Engineer: A methionine on a helix of our target, a Prevent-host-death family protein from Nocardia, sits against the heavy chain of our antibody Fv.

The target is MHFEEFRAVGALDEEIAADLADVASRYGSYVTISCHGRTVHALVLPMCWDVLQIRAGDLVTVITERGHRPSNDEDRRALQDFVDSFHRLTTPRRAVALQ

The starting Fv is VH: QVQLVQSGAEVKKPGSSVKVSCKASGYTFGDYFLHWVRQAPGQGLEWIGYIYAEYDMIEYNQKFKDKATITADESTNTAYMELSSLRSEDTAVYYCARAYGGLDYWGQGTLVTVSS VL: DIQMTQSPSTLSASVGDRVTITCSASSSVNFVHWYQQKPGKAPKLLIYTTNNLQSGVPARFSGSGSGTEFTLTISSLQPDDFATYYCHQARIKTSTFGQGTKVEVK

The predicted pose of the binder on its target:
């Protein structure tokens, strides 16, 4: 079991949820994401992303657990890929311009 | 051991209703979507709807929105589907199935026969 | 609703054949799942999320595709593989099965 806890840089939407489910689908690991004491499986995130109520600054936890063909490296790679993708996909396309 | 056990076969008259149960064991019932799927004799699979009991989320295939009512009782780890105003074309095997990604565990099916 | 169309509807094959079944979605989907069903039995999950083999499923089964086009391949058909196969998608709020592909003895 591997996990990471971080502050969200932005909210989810339908498109981001679908992209995160695609990331999770590359791995045999069980991937869960939690916010506000609510937890869902990443593969079904497109159907239920809004129950997490993720907003910028919220504390998010992602956990990877061994699937049917457990590999210590697979869970770690799945976690890293999912969290990196979460940050990339939720970062605003254009940063606030310098004043 | 994940297991879904459904209620027994039913023979019903047109215009009546039926309530099929699906008792889950071996996992945390509310943490997973539970789907209902039907199969008429000699036909393919047809999705009816799902429930995500932890968050009280329920969705239906538009075709069944006025036909089926899906509920759950988390205290007994049991999902229910009620079919109303039964017609002969509702004769089918009805399955419940758990979803993680795909529908990885299925109940044994419940045959509902609607005849006069 | 997203419609899933399988091709072919019926396929005659011999033991040892390479079998390919296709599933076309009416609009883009994330991934599909594949099920095997034998008469009188509940469907059995073979492949989830396009290309992940379910536990206990033989390695001769594989899946691929993206967007609107997906395939299930059986590399060398075995006697146990004569069955009906369904693709399935569950994108945002709704779920749809393909109409099925029956693989039968040639």
């Amino acid at each position: 079991m591997h996990f990471e806890e971080f502050r969200a840089v932005g909210a989810l939407d339908e498109e981001i949820a679908a992209d995160l489910a695609d990331v999770a689908s590359r791995y045999g690991s069980y991937v869960t994401i939690s916010c506000h004491g609510r937890t869902v499986h990443a593969l079904v995130l497109p159907m239920c992303w809004d129950v997490l109520q993720i907003r910028a600054g919220d504390l998010v936890t992602v956990i990877t657990e061994r699937g049917h063909r457990p590999s210590n490296d697979e869970d770690r790679r799945a976690l890293q890929d999912f969290v990196d993708s979460f940050h990339r996909l939720t970062t605003p396309r254009r940063a606030v311009a310098l004043q | 051991q994940v297991q879904l056990v459904q209620s027994g076969a039913e023979v019903k008259k047109p215009g009546s209703s039926v309530k099929v149960s699906c008792k889950a064991s071996g996992y945390t019932f509310g943490d997973y979507f539970l789907h209902w799927v039907r199969q008429a004799p000699g036909q393919g699979l047809e999705w009816i709807g799902y429930i995500y009991a932890e968050y009280d989320m329920i969705e239906y295939n538009q075709k069944f929105k006025d036909k089926a009512t899906i509920t759950a009782d988390e205290s007994t780890n049991t999902a229910y589907m009620e079919l109303s105003s039964l017609r002969s074309e509702d004769t089918a095997v009805y399955y419940c199935a758990r979803a993680y990604g795909g529908l990885d565990y299925w109940g044994q099916g419940t045959l509902v026969t609607v005849s006069s | 609703d997203i419609q899933m169309t399988q091709s072919p509807s019926t396929l005659s094959a011999s033991v040892g054949d390479r079998v390919t079944i296709t599933c076309s979605a009416s609009s883009s989907v994330n991934f599909v799942h594949w099920y095997q069903q034998k008469p009188g039995k509940a469907p059995k999950l073979l492949i989830y999320t396009t290309n992940n083999l379910q536990s206990g499923v033989p390695a001769r089964f594989s899946g691929s595709g993206s967007g609107t086009e997906f395939t299930l391949t059986i590399s060398s058909l075995q006697p146990d593989d004569f069955a009906t196969y369904y693709c399935h998608q569950a994108r945002i709020k709704t779920s749809t099965f393909g109409q099925g592909t029956k693989v039968e003895v040639k």

How should I read what follows?

Analyst: Every structure and effect on binding is computed, with nothing measured. Numbering runs sequentially along each chain. Residues labelled heavy or light are the antibody's; all others, including that methionine, Met47, are the target's.

Engineer: What does light N30S do? In CDR-L1, light Asn30 rests on Ala18 and hydrogen-bonds to its backbone.

Analyst: It is expected to reduce affinity. Serine only grazes Ala18 and Asp22, and light Tyr48 picks up His68. The shorter side chain probably misses the hydrogen bond in this setting.

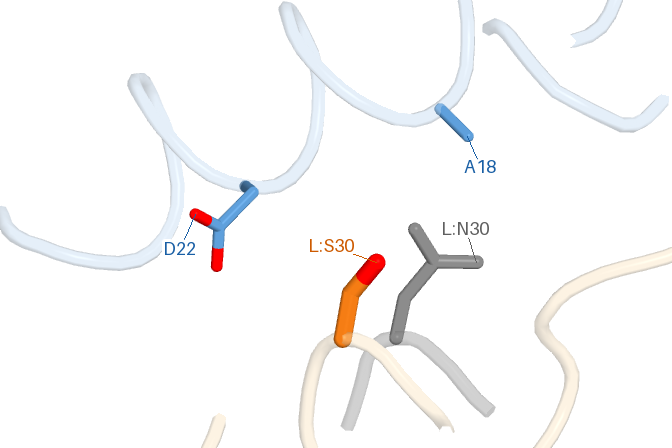
Light N30S near Ala18 and Asp22, with the old side chain gray, the new one orange and target residues blue. Only one of the repeated predictions is pictured each time, with dashes for its possible hydrogen bonds; the discussion ignores those that don't recur across predictions.

Engineer: And light A90D? That CDR-L3 alanine just brushes Met47.

Analyst: The mutant is a far poorer predicted binder, with no reliable pose. A charge beside a hydrophobic methionine is plausibly costly to bury.

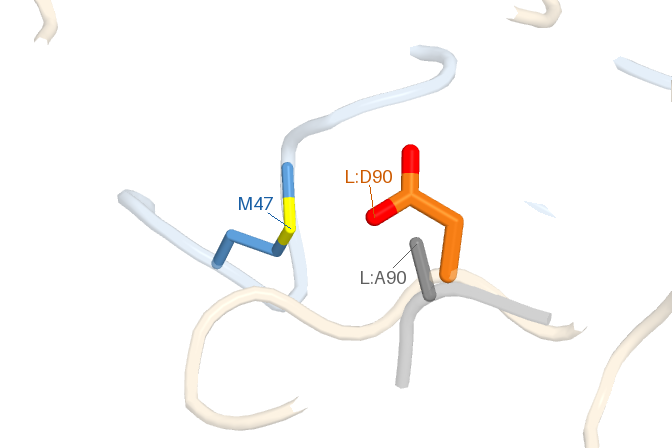
Light A90D beside Met47, with the mutant laid onto the parent's pose.

Engineer: Heavy Tyr50, in CDR-H2, lies against Met47. What about Y50L?

Analyst: It ranks far worse, and its placement is uncertain. Leucine is hydrophobic too, so the ring's shape or its hydroxyl may be what matters.

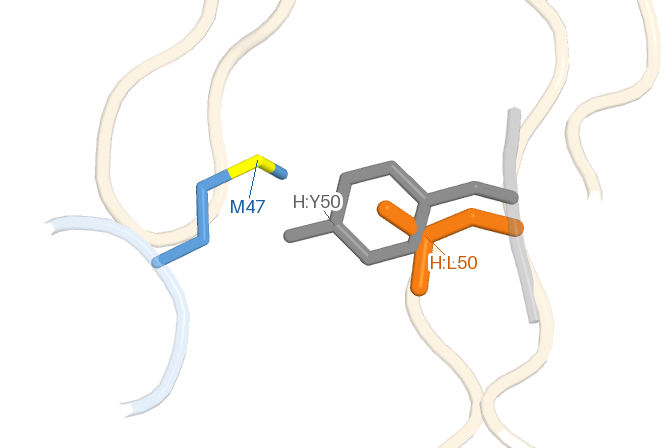
Heavy Y50L beside Met47.

Engineer: Take heavy F33L + heavy G101A + light N30S. Heavy Phe33 in CDR-H1 covers Val44, Met47 and Cys48, heavy Gly101 in CDR-H3 skims Leu43 and Val44, and light Asn30 holds Ala18.

Analyst: This is predicted to improve binding and becomes the parent sequence. Heavy Leu33 keeps Val44 and Met47, heavy Ala101 grazes Leu43, and light Ser30 bonds to the Ala18 backbone while touching Asp22. Heavy His35 reaches Met47, and heavy Tyr50 and Tyr52 gain hydrogen bonds to the backbones of Met47 and Thr39, respectively. The heavy chain may seat better, but no single substitution can take the credit.

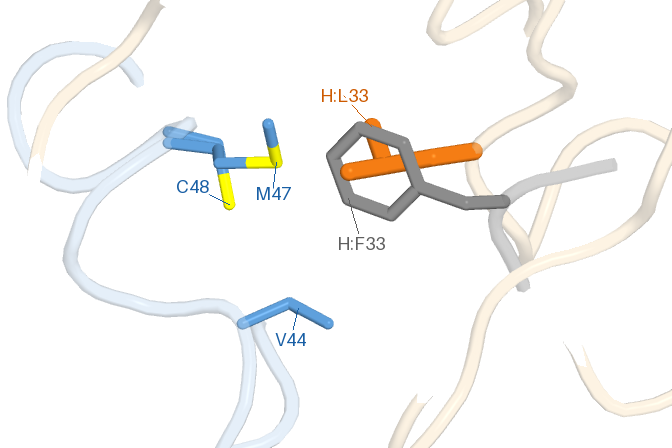
Heavy F33L with Val44, Met47 and Cys48.

Engineer: How about heavy A101G + light S30D + light T94S? Heavy Ala101 grazes Leu43, light Ser30 meets Ala18 and Asp22, and light Thr94 has no lasting contact.

Analyst: Predicted binding is about unchanged, so the parent sequence stays. The pose differs, though. Light Asp30 forms a salt bridge with Arg26, heavy Gly101 skims Ser25, Tyr27, Gly28 and His68, and light Ser94 remains free. The new charge pair may only offset what the move gives up.

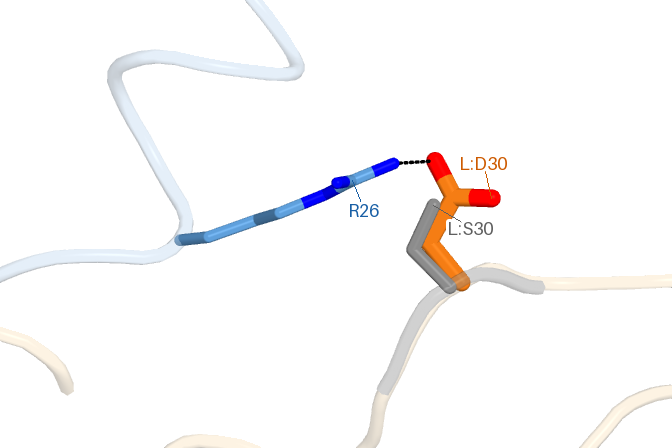
Light S30D with Arg26, the old binder laid onto the new pose.

Engineer: Consider heavy L33A + heavy Y50F + light I92V. Heavy Leu33 touches Val44 and Met47, heavy Tyr50 packs and bonds at Met47, and light Ile92 leans on Glu14.

Analyst: Expected affinity falls sharply, and no dependable pose emerges. All three side chains shrink, and phenylalanine lacks the hydroxyl. Weaker support around Met47 is a plausible cause, though the effects can't be separated.

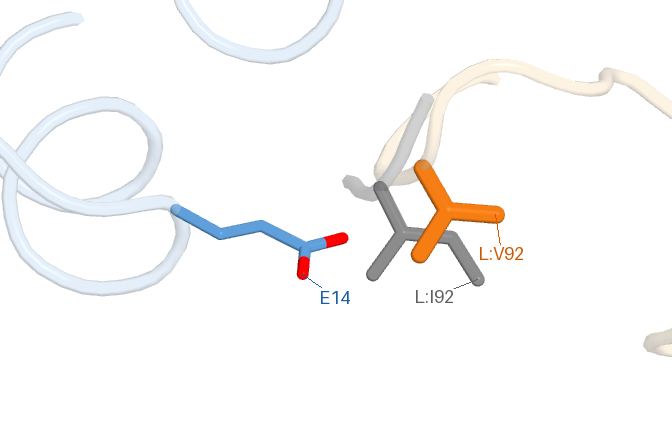
Light I92V near Glu14.

Engineer: What of heavy Y55F + light F31L + light Y48M? Heavy Tyr55 lies on Arg38 and Val51 and bonds to the Thr39 backbone. Light Phe31 covers Ala21, Asp22 and Ser25, while framework light Tyr48 has no steady partner.

Analyst: It ranks about level and isn't kept. Heavy Phe55 loses the bond but adds Val40, light Leu31 only grazes Ser25, and light Met48 brushes Leu43. The hydrogen bonds of heavy Tyr52 and light Ser30 also go, as does a salt bridge from light Arg91 to Glu15. New packing, including heavy Ala101 on Leu43, may compensate.

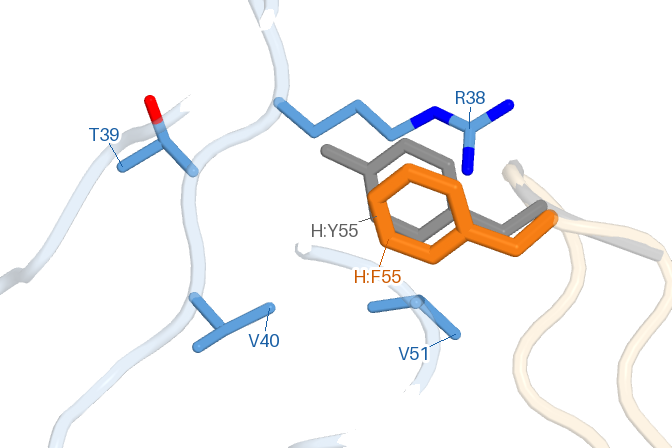
Heavy Y55F with Arg38, Thr39, Val40 and Val51.

Engineer: Light Ser95, in CDR-L3, is in faint contact with Met47. What happens with S95F?

Analyst: The ranking hardly moves, and serine stays. The ring settles on Met47 and light Arg91 pairs with Asp19, but heavy His35 loses Met47. One contact with the methionine seems to replace another.

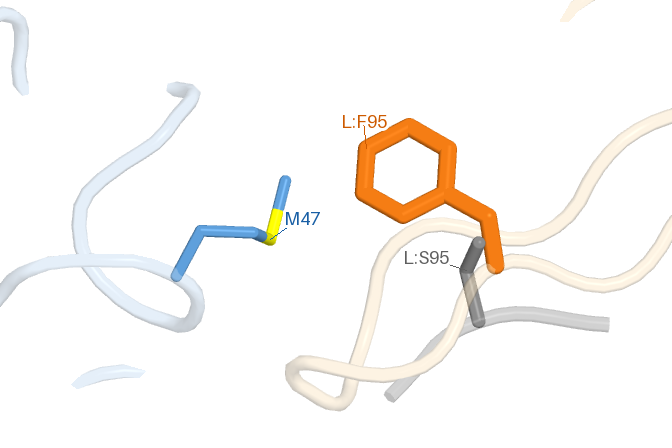
Light S95F beside Met47.

Engineer: And heavy Y100N + light Y48S + light S95I? Heavy Tyr100 in CDR-H3 rests on Tyr30, His41 and Leu43, light Tyr48 is unengaged, and light Ser95 brushes Met47.

Analyst: It is an equivalent predicted binder, so the parent sequence stands. Heavy Asn100 hydrogen-bonds to His41, and light Ser48 stays free. Light Ile95 takes up Met47 as heavy His35 and light Ala90 let go. Heavy Ala101 gains Leu43, and light Arg91 pairs with Asp19. The tyrosine's ring may be dispensable, although these gains could mask a cost.

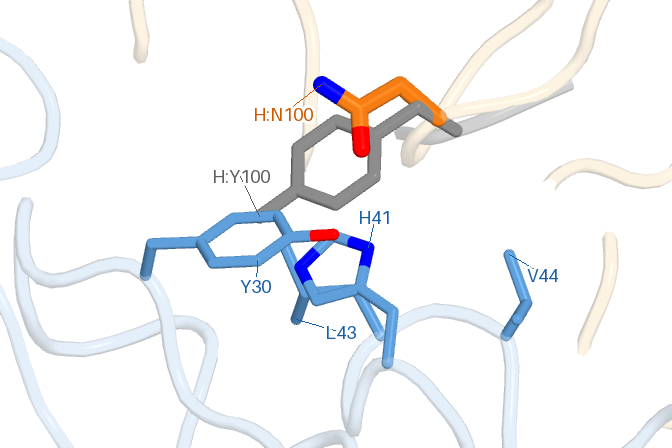
Heavy Y100N with Tyr30, His41, Leu43 and Val44.

Engineer: Heavy Tyr52, in CDR-H2, bonds to the Thr39 backbone and touches Cys48. How does Y52V fare?

Analyst: It is predicted to impair binding. Valine holds no stable contact, probably because it is too short and has no hydroxyl.

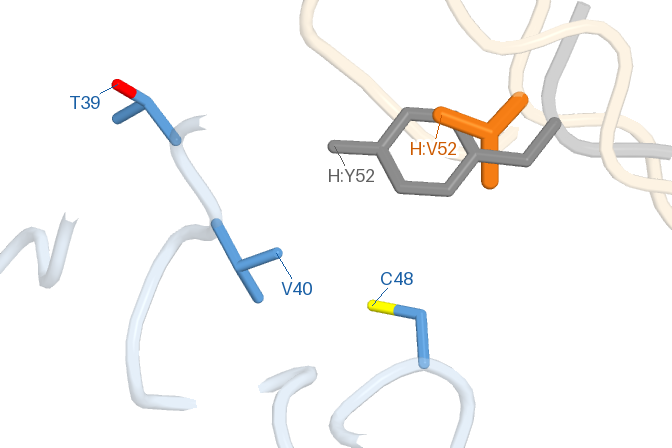
Heavy Y52V with Thr39, Val40 and Cys48.

Engineer: Light Asn52, in CDR-L2, now only grazes Ser25. What about N52K?

Analyst: This is expected to enhance affinity and becomes the parent sequence. Lysine hydrogen-bonds to the backbones of Ser25 and Tyr27, though light Phe31 loses Asp22. Its long, positive side chain likely suits the carbonyls exposed where the helix ends.

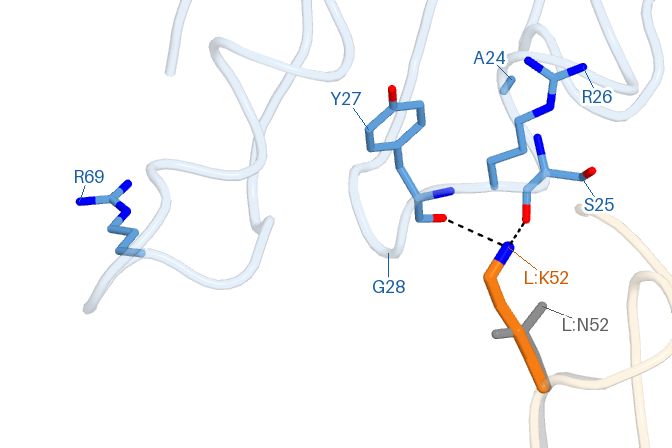
Light N52K with the stretch from Ala24 to Gly28, and Arg69.

Engineer: What does heavy Y52E do to that tyrosine's hold on Thr39 and Cys48?

Analyst: It gives a much poorer predicted binder. Like valine, glutamate finds no lasting partner. It presumably lacks both the ring's packing and a hydrogen to donate to a backbone carbonyl.

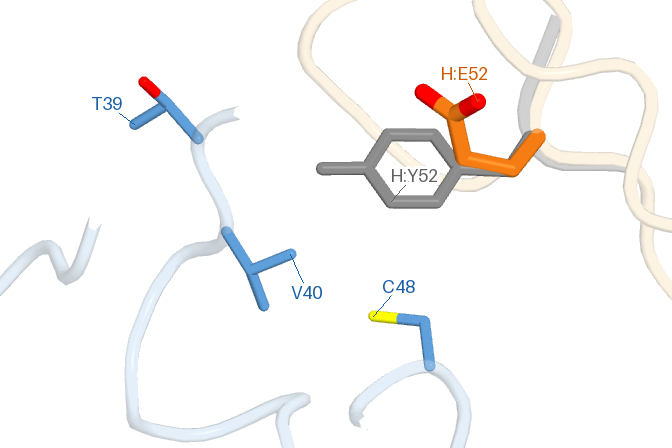
Heavy Y52E with Thr39, Val40 and Cys48.

Engineer: Take heavy L33A + heavy Y50I + light S30F. Heavy Leu33 meets Val44 and Met47, heavy Tyr50 packs and bonds at Met47, and light Ser30 holds Ala18 and Asp22.

Analyst: The mutant ranks far worse. Heavy Ala33 loses contact, and heavy Ile50 touches Met47 without the bond. Light Phe30 spreads over Ala18, Asp19 and Asp22, also unbonded. Light Tyr48 gains His68 and light Lys52 packs against Tyr27, while heavy Tyr100 leaves Leu43 and light Ile92 leaves Glu14. Extra contacts at the edge apparently can't repay losses at the center.

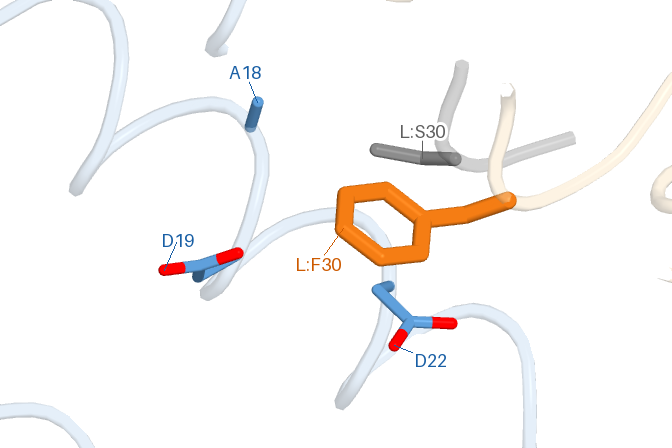
Light S30F with Ala18, Asp19 and Asp22.

Engineer: And heavy Y50D, replacing the tyrosine that lies on Met47 and bonds to its backbone?

Analyst: It is expected to reduce affinity. Aspartate scarcely reaches Met47. As with the other replacements here, the likely problem is losing a ring and hydroxyl that work together.

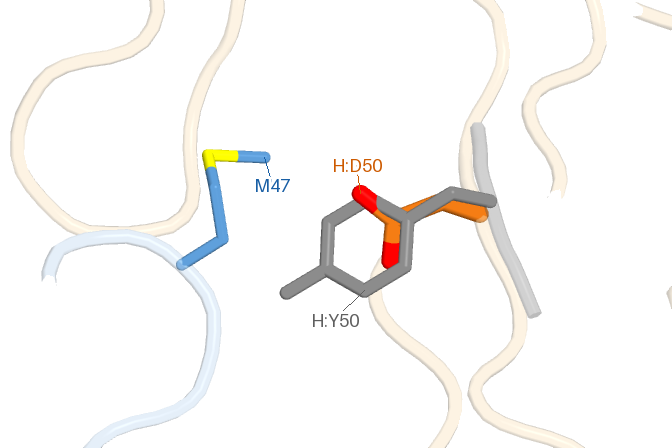
Heavy Y50D beside Met47.

Engineer: What about heavy Y100E? The tyrosine sits against Tyr30, His41 and Leu43.

Analyst: It ranks better and is carried forward. Glutamate hydrogen-bonds to His41 through its own backbone, while the ring's packing disappears and heavy Tyr32 loses His41. These contacts don't explain the gain, though together with the asparagine mutant it suggests this position needs no ring.

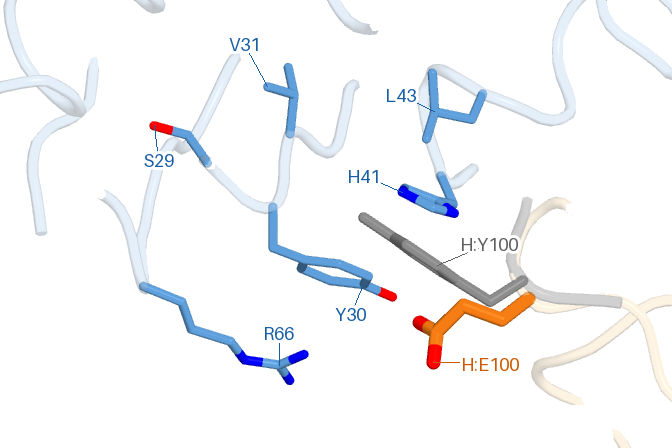
Heavy Y100E with Ser29, Tyr30, Val31, His41, Leu43 and Arg66.

Engineer: Which design comes out best overall?

Analyst: That one, combining heavy F33L + G101A + Y100E with light N30S + N52K. It is a far better predicted binder than the start, with a confidently modelled interface.

Its sequence is VH: QVQLVQSGAEVKKPGSSVKVSCKASGYTFGDYLLHWVRQAPGQGLEWIGYIYAEYDMIEYNQKFKDKATITADESTNTAYMELSSLRSEDTAVYYCARAEAGLDYWGQGTLVTVSS VL: DIQMTQSPSTLSASVGDRVTITCSASSSVSFVHWYQQKPGKAPKLLIYTTNKLQSGVPARFSGSGSGTEFTLTISSLQPDDFATYYCHQARIKTSTFGQGTKVEVK

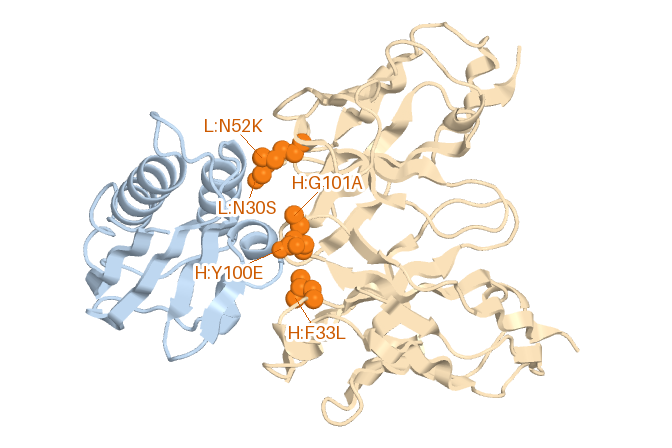
The final complex, with the target pale blue, the binder pale orange and side chains that differ from the start as orange spheres.

Engineer: So what does this target want from a binder?

Analyst: The predictions favor a largely nonpolar pocket for Met47, formed by heavy Tyr50, heavy Trp47 and light Ala90, with heavy Leu33 on Val44 and heavy Ala101 on Leu43. They favor tyrosines at heavy 50 and 52, each combining packing with a bond to the target's backbone. Heavy 55 covers Arg38 and Val51 with either aromatic tried.

Around that center, they favor lysine at light 52 for the Ser25 backbone and glutamate at heavy 100 near His41. Serine at light 30 is favored only alongside the substitutions it came with. In the final model, light Ile92 and Lys93 also make backbone bonds with Pro46, and the lysine pairs with Asp50.

The predictions argue against aspartate at light 90, replacing heavy Tyr50 or Tyr52, and combinations that trim heavy 33 to alanine while changing heavy 50. Extra bulk at light 95 brings no expected gain.